Substitutions in a nanobody against a DUF5666 domain-containing protein

The target is a DUF5666 domain-containing protein from an Acidobacteriota bacterium, and the sequence shown may be just one domain of it. The binder is a nanobody, numbered sequentially along its chain, as is the target.

Target sequence: MLLPAVAAAHGGMREIRGTIQKVDTDSVIVKRVDGNIEAVQLTPSTTYKVGNAAGSRRDLRAGSRVVVHFGRDGKALEIHLPPRK

Starting nanobody: EVQLQESGGGLVQAGGSLRLSCAASGSISSIFQMGWYRQAPGKQREVVAVILSSGGTAYVDSVKGRFTISRDNAKNTVYLQMNSLKPEDTAVYYCNVRITGDEIKTEWGKGTLVTVSS

In silico complex, binder last:
């Protein structure tokens, strides 16, 4: 049970973990750890972290591990990437 | 309401090819992603391929190099060209669309059966 329909879906507690497959202008395709592939829509309000540091959309790279925290609208709220190297 | 209709399934010998189509009808305003999934008997539905409105694609490893997803935005139709088919590809194939707006919404097709004989 990843998320109860009521509690976990209350506007953006959902997260996915996986590996970036492709980076596009306003989206990123993630291969989730369960093998599913999910396209994630990015917004101007999406924030990024690289390790412990603030990052940006430019840090998204195919092949990188990723955690995506979704907003209630189903779009990326915050994206976490591993430290560089 | 959006409805999806898959077509192009059938029986084919291993090594053969099929092309699946999925036409969207109803109120479609902003399709963000289209995709193909499959479900073999007794197994969970799994992703096959996805395509973004920008043209970006991704495939599950087992079909890379053999399957190609494409779309025709004017017809609101997504295609899956399946080459070099194997018995392991036997499944009901479903298309889906994800529609952007205030929230992301997903619609599923009813499925089309592909049977690959050895």
């Amino acid at each position: 049970m990843l998320l109860p329909a009521v509690a976990a879906a209350h506007g953006g507690m959902r997260e996915i973990r996986g590996t970036i497959q492709k980076v596009d202008t306003d989206s990123v395709i993630v291969k989730r750890v369960d093998g599913n592939i999910e396209a994630v829509q990015l917004t101007p309000s999406t924030t990024y972290k690289v390790g412990n540091a603030a990052g940006s959309r430019r840090d998204l790279r195919a092949g990188s591990r990723v955690v995506v925290h979704f907003g209630r609208d189903g779009k990326a709220l915050e994206i976490h990437l591993p430290p560089r190297k | 309401e959006v409805q999806l209709q898959e077509s192009g399934g059938g029986l084919v010998q291993a090594g053969g090819s099929l092309r699946l189509s999925c036409a969207a009808s109803g109120s479609i305003s902003s399709i963000f992603q289209m995709g193909w999934y499959r479900q073999a008997p007794g197994k969970q539905r799994e992703v096959v391929a996805v395509i973004l409105s920008s043209g970006g694609t991704a495939y599950v490893d087992s079909v890379k190099g053999r399957f190609t997803i494409s779309r025709d935005n004017a017809k609101n139709t997504v295609y899956l060209q399946m080459n070099s088919l194997k018995p392991e590809d036997t499944a009901v194939y479903y298309c889906n669309v994800r529609i952007t707006g205030d929230e992301i919404k997903t619609e599923w097709g009813k499925g089309t059966l592909v049977t690959v004989s050895s």

The site on the target combines strand residues, including Lys22, Ser27, Ile29, Lys31 and Asn36 to Gln41, with the loop residues Arg14, Asp24 and Arg72 to Lys75. The nanobody's CDR2 lies against the target's Asp24, Ile29 and Ile37, CDR1 meets Ala39, and CDR3 runs from Glu38 to the loop around Asp73.

All structures and binding effects here are model predictions, and experiments might show something different. Each candidate carries substitutions in the nanobody and is compared with the baseline, the best design up to that point.

1. F32A/L52I/T100S/I104V is predicted to impair binding severely. In the baseline, Phe32 packs against the target's Ala39, Leu52 against Asp24 and Ile29, and Ile104 against Gly74 and Lys75, while Thr100 hydrogen-bonds to Gln41. The replacements trim or reshape all these side chains, which may loosen the fit, but no reliable pose emerges to show it.

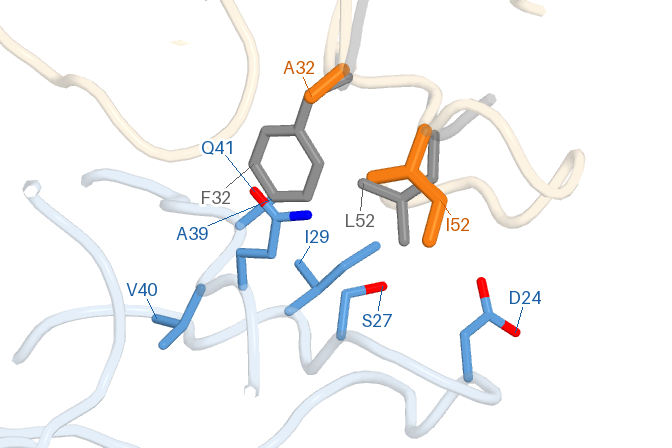
L52I and F32A overlaid on the baseline pose, with old side chains in gray, new ones in orange and target residues, including Asp24, Ile29 and Ala39, in blue. Here and below, any dashes link polar atoms that lie close in one sampled model; only those that persist from model to model count as bonds in the text.

2. F32L/R98Y/G101Y/I104R comes out far behind in the prediction, with no dependable placement on the target. Tyrosine cannot keep the salt bridge from Arg98 to the target's Glu38. Bulk also replaces Gly101, whose backbone bonds to the target's Lys75, and Arg104 brings positive charge near that same lysine. Any of these could contribute.

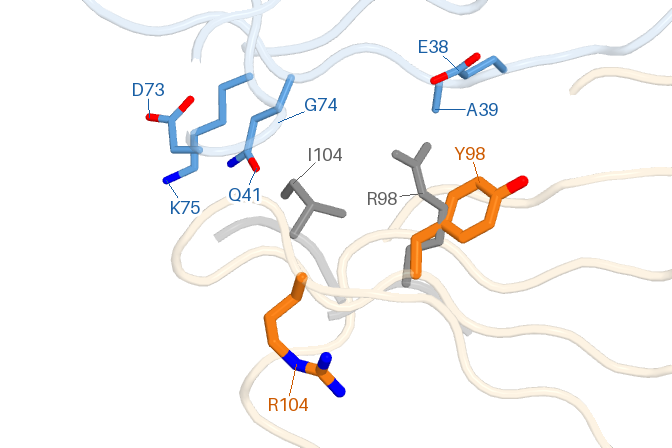
R98Y and I104R overlaid on the baseline pose, near the target's Glu38, Ala39 and Asp73 to Lys75.

3. With S54E, the modelled interaction gets much weaker and the pose becomes uncertain. Ser54 in CDR2 hydrogen-bonds to the target's Asp24. Glutamate is longer and shares the aspartate's negative charge, so repulsion or crowding is a likely cause.

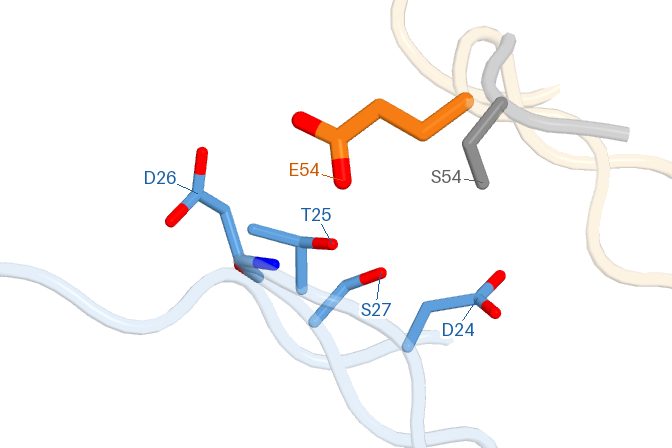
S54E overlaid on the baseline pose, beside the target's Asp24 to Ser27.

4. F32N/S54F/E103S/I104Q is predicted to bind far more weakly, and no convincing complex forms. Phenylalanine lacks the hydroxyl that Ser54 offers the target's Asp24. Polar side chains also replace the greasy Phe32 and Ile104, and serine shortens Glu103, which rests on the target's Asp73. These effects cannot be separated.

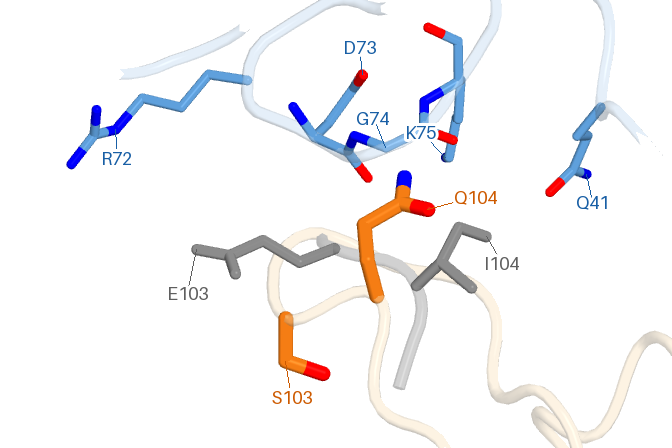
I104Q and E103S overlaid on the baseline pose, by the target's Gln41 and Arg72 to Lys75.

5. Y59L/R98W falls well behind in the prediction. Tyr59 only grazes the target's Ile37, whereas Arg98 pairs with Glu38 and bonds to the Ala39 backbone. A rigid, uncharged tryptophan may fit that polar spot badly, though there is no trustworthy pose to inspect.

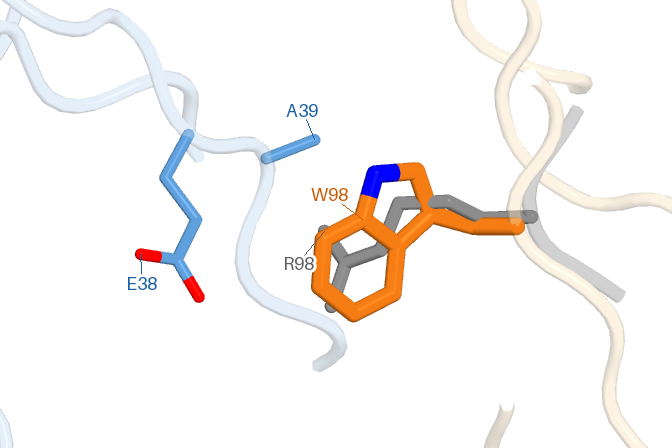
R98W overlaid on the baseline pose, next to the target's Glu38 and Ala39.

6. S54G/T57A is predicted to improve binding greatly and becomes the baseline. Gly54 still hydrogen-bonds to the target's Asp24, now through its backbone, and Ala57 brushes Lys22 and Ile29 as threonine did. The binder's Leu52 gains packing against the target's Ser27. Smaller side chains may let CDR2 settle closer, but neither substitution is tested alone.

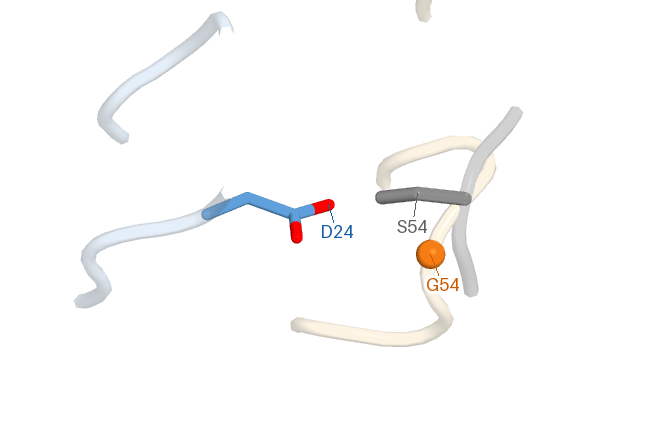
S54G beside the target's Asp24.

7. A57Y/R98Q leaves predicted binding about level, so the baseline stays. Tyr57 skims the target's Lys22 and Ile29 without adding real packing. Gln98 gives up the bond to the target's Ala39 backbone but also removes a positive charge near Arg14, and these effects may offset each other. The binder's Gln33 loses its own bond to Ala39, and the backbone bond to the target's Asp24 passes from Gly54 to Gly56.

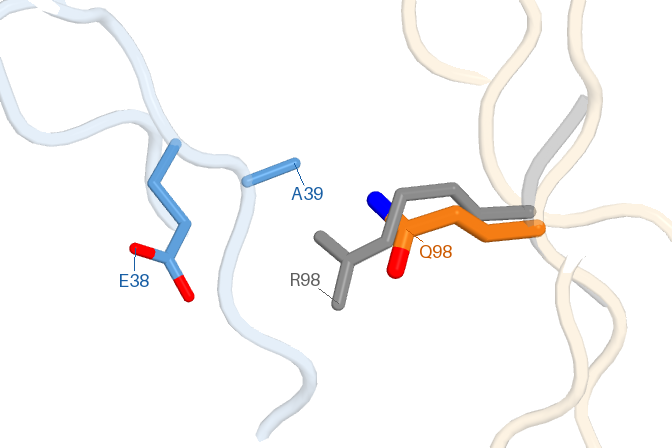
R98Q near the target's Glu38 and Ala39.

8. For G56Y/A57I/Y59F/G101V, the modelled interaction gets far weaker, leaving no credible pose. The three CDR2 positions have only glancing contacts in the baseline, while the Gly101 backbone bonds to the target's Lys75. Replacing glycines restricts the shapes a loop can adopt, which may matter here, but the responsible change is unknown.

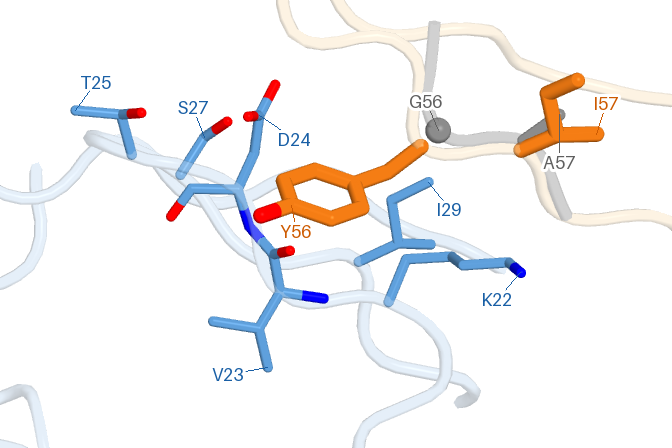
G56Y and A57I overlaid on the baseline pose, near the target's Lys22, Asp24 and Ile29.

9. Q33W/L52Y/A58Q/I104Y is predicted to impair binding heavily. All four positions already touch the target: Gln33 at Ala39, Leu52 and Ala58 around Ile29, and Ile104 at Gly74 and Lys75. Each replacement is larger, so overcrowding is a plausible reason why the nanobody finds no clear position.

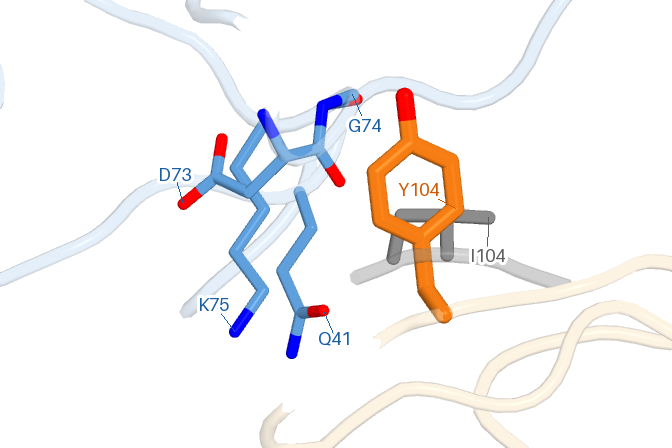
I104Y overlaid on the baseline pose, by the target's Gln41 and Asp73 to Lys75.

10. L52F comes out far behind in the prediction. Leu52 sits against the target's Asp24, Ser27 and Ile29. With phenylalanine the nanobody adopts a different pose, in which the ring keeps Ser27 but otherwise meets Ala39, Val40 and Gln41. Both side chains are hydrophobic, so size and shape appear to be what counts here.

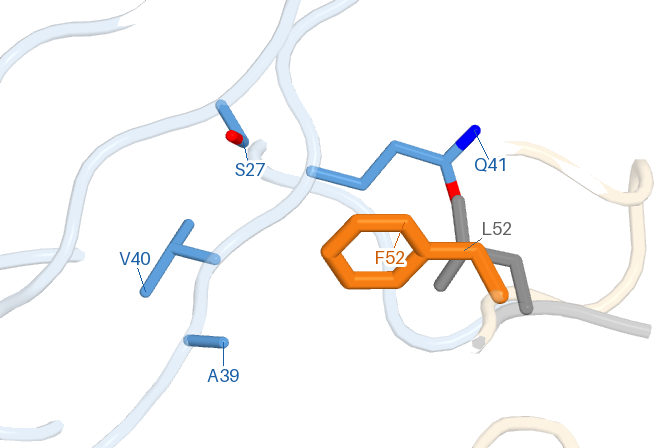
L52F with the old binder overlaid on the new pose, showing the target's Ser27 and Ala39 to Gln41.

11. G56I/T100K/E103P/I104E is predicted to bind much more weakly. Ile56 gains packing on the target's Lys22, Asp24 and Ile29, and Glu104 forms a salt bridge with Arg14. However, the pose shifts, position 104 loses its backbone bond to the target's Asp73, Lys100 fails to keep the bond to Gln41, and the binder's Val50 leaves Ile29. The new contacts seem not to repay the displaced ones.

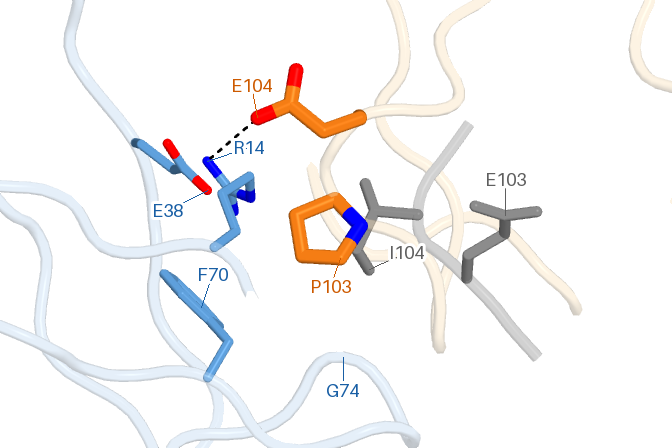
I104E and E103P with the old binder overlaid on the new pose, showing the target's Arg14, Glu38, Phe70 and Gly74.

12. F32D/Y59L/T100R/D102N weakens the modelled interaction sharply. Asp32 loses the ring's packing on the target's Ala39 and Gln41, and Arg100 exchanges the Gln41 hydrogen bond for a faint touch on Asp26. The binder's Gln33 also lets go of Ala39, while Leu59 and Asn102 stay peripheral. Losing hold of this target strand probably explains the drop.

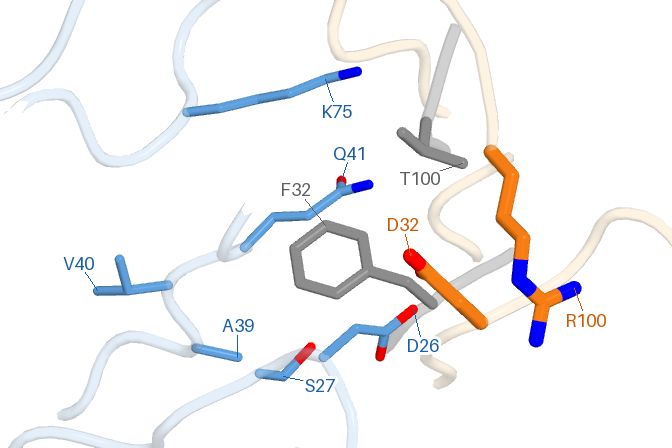
F32D and T100R among the target's Asp26, Ala39 and Gln41.

13. F32Y/V50I/D102Y/I104V comes out behind in the prediction. Ile50 extends its packing to the target's Glu38 and Ala39, but Tyr32 loses Ala39, and the shorter Val104 loses Gln41 while keeping its backbone bond to Asp73. Tyr102 makes only light contact. The lost packing may outweigh the gain, though the substitutions cannot be judged individually.

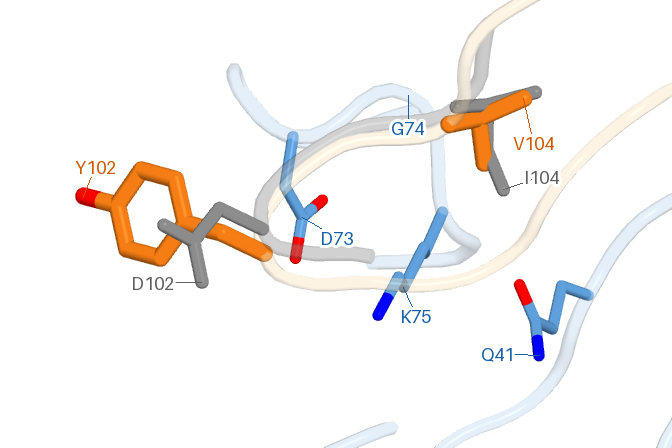
I104V and D102Y by the target's Gln41 and Asp73 to Lys75.

14. Predicted binding is much weaker with F32L/G56S/A57T/R98Q. Ser56 adds a hydrogen bond to the target's Asp24, and the Thr57 backbone adds one to Lys22. Against that, Leu32 and Gln98 lose their hold on the target's Ala39, and the binder's Leu52 comes away from Ser27. Since R98Q also appears in the level candidate 7, it is unlikely to explain the drop alone.

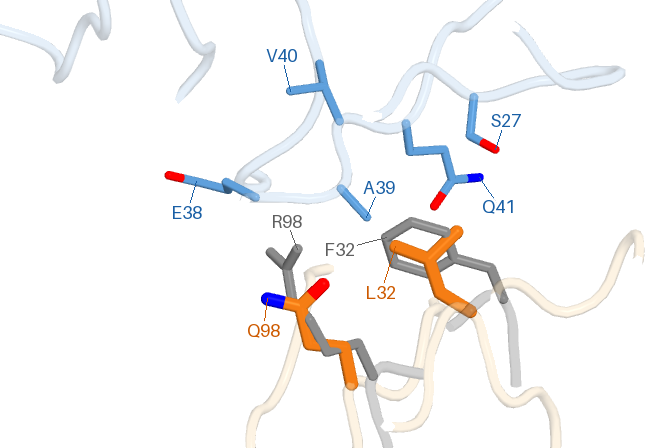
F32L and R98Q near the target's Ser27 and Glu38 to Gln41.

15. Q33V is predicted to improve binding and is carried forward. Val33 in CDR1 keeps the packing on the target's Ala39, and the neighbouring Phe32 gains contact with the target's Val40. The hydrogen bonds from positions 33 and 98 to the Ala39 backbone both disappear. A compact nonpolar side chain seems to suit the alanine's methyl group well enough to outweigh them.

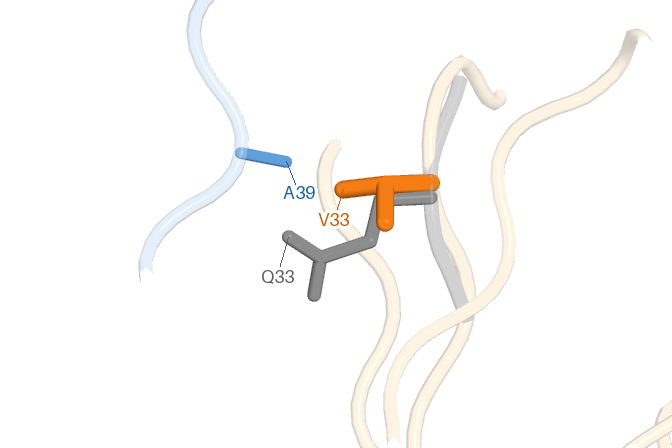
Q33V against the target's Ala39.

16. I28T/G54S/G56I/E103P comes out ahead in the prediction and becomes the baseline. Ile56 packs on the target's Lys22 and Asp24, the Ala57 backbone bonds to Lys22, and the restored Ser54 bonds to Asp24. Pro103 rests on the target's Asp73 without glutamate's negative charge, although the binder's Asp102 now lies close to that aspartate. Thr28 makes no lasting contact, and Phe32 leaves the target's Ala39 and Val40. Closer CDR2 contact may be the reason, but the credit is shared. G56I and E103P also appear in candidate 11, so a losing combination can hide acceptable substitutions.

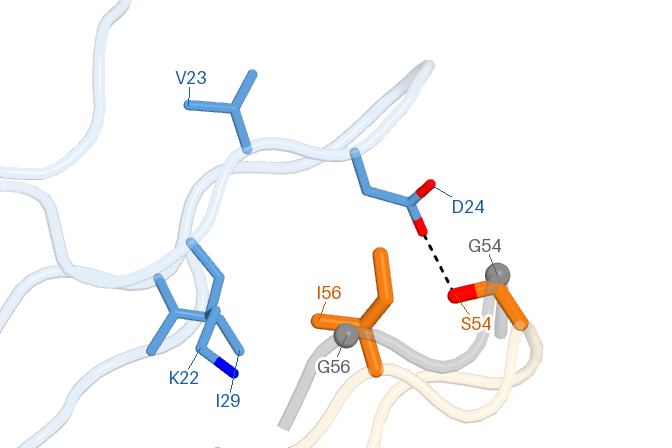
G56I and G54S beside the target's Lys22, Asp24 and Ile29.

17. V50A/A58I/G101R/I104F is predicted to impair binding greatly, and no reliable pose is found. Ala50 shrinks a side chain that covers the target's Ile29 and Ile37, while Ile58 enlarges one already against Ile29. In CDR3, Arg101 places positive charge by the target's Lys75, and Phe104 adds bulk. Poor fit in either loop could be responsible.

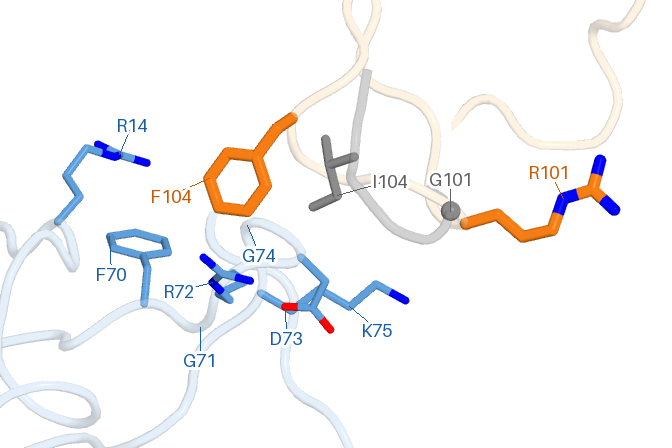
I104F and G101R overlaid on the baseline pose, near the target's Arg14, Phe70 and Asp73 to Lys75.

18. With R98K/I104F, the nanobody is predicted to bind far more weakly. Lys98 keeps the charge but makes no steady contact, whereas arginine bonds to the target's Ala39 backbone in the current baseline. Phe104 packs on the target's Arg14, Phe70 and Gly74 and loses the backbone bond to Asp73. Thr100 and Gly101 also lose their bonds to the target's Gln41 and Lys75. CDR3 appears to be dislodged, and extra packing by Phe32 does not compensate.

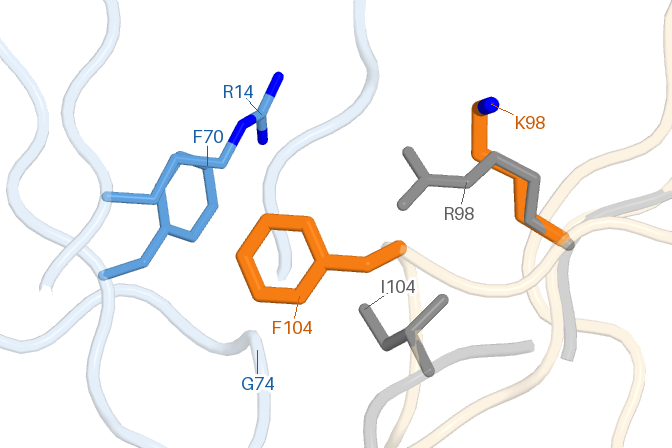
I104F and R98K with the old binder overlaid on the new pose, showing the target's Arg14, Phe70 and Gly74.

19. T100K/K105Q makes the modelled interaction weaker. Lys100 trades threonine's hydrogen bond to the target's Gln41 for a salt bridge with Asp26, and Ala57 loses its backbone bond to Lys22. Position 105 has no stable contact before or after. This points toward position 100, without proving it, and suggests that a flexible salt bridge need not repay a short hydrogen bond.

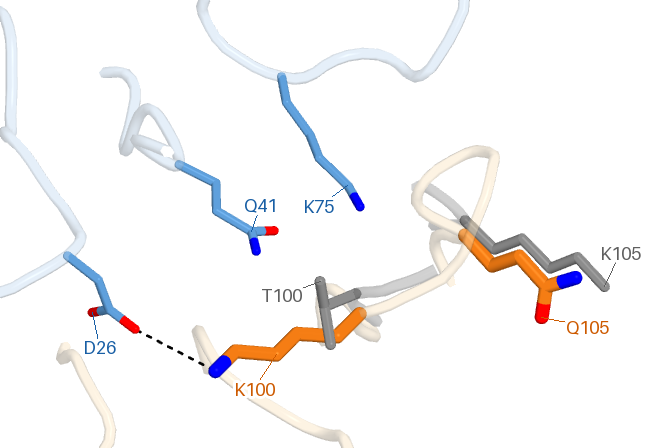
T100K and K105Q with the target's Asp26, Gln41 and Lys75.

The best design overall is candidate 16, which differs from the start by I28T/Q33V/G56I/T57A/E103P, with position 54 back at serine. It is predicted to bind much more tightly than the starting nanobody, and its interface is modelled with confidence.

Final nanobody: EVQLQESGGGLVQAGGSLRLSCAASGSTSSIFVMGWYRQAPGKQREVVAVILSSGIAAYVDSVKGRFTISRDNAKNTVYLQMNSLKPEDTAVYYCNVRITGDPIKTEWGKGTLVTVSS

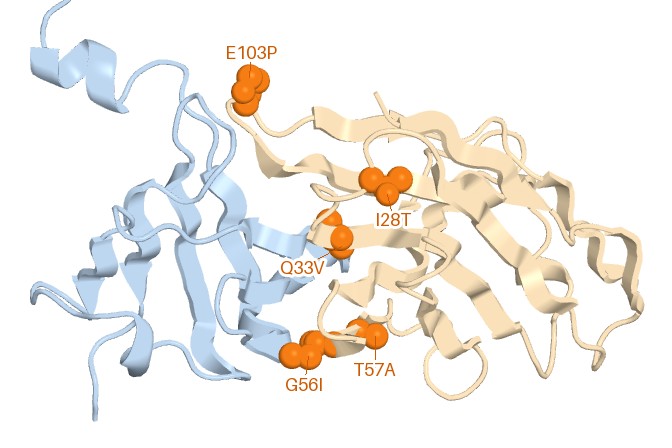
The whole final complex, with the target in pale blue, the binder in pale orange and side chains that differ from the start as orange spheres.

Against this target, the predictions favor modestly sized nonpolar side chains on the strands. The binder's Val50, Leu52 and Ala58 gather around the target's Ile29, Val33 covers Ala39, and Phe32 lies on Gln41. Position 54 does best with serine or glycine, either of which can bond to the target's Asp24, and Ile56 and Ala57 extend the contact to Lys22. From the framework, Val47 packs on the target's Asn36 and Ile37, and Asp61 pairs with Lys31, though neither is varied.

In CDR3, the predictions favor keeping the hydrogen bonds from Thr100 to the target's Gln41, from the Gly101 backbone to Lys75, and from the Ile104 backbone to Asp73, with Pro103 alongside. Arg98 bonds to the target's Ala39 backbone, although one candidate with glutamine there holds level.

The clearest things to avoid, each tested alone, are glutamate at position 54 and phenylalanine at 52. Candidates with long basic residues at 100, or with any of the tested replacements for Phe32, Gly101 or Ile104, also fall behind in the predictions, but always with other substitutions present. New contacts that displace the existing packing and backbone bonds tend not to pay.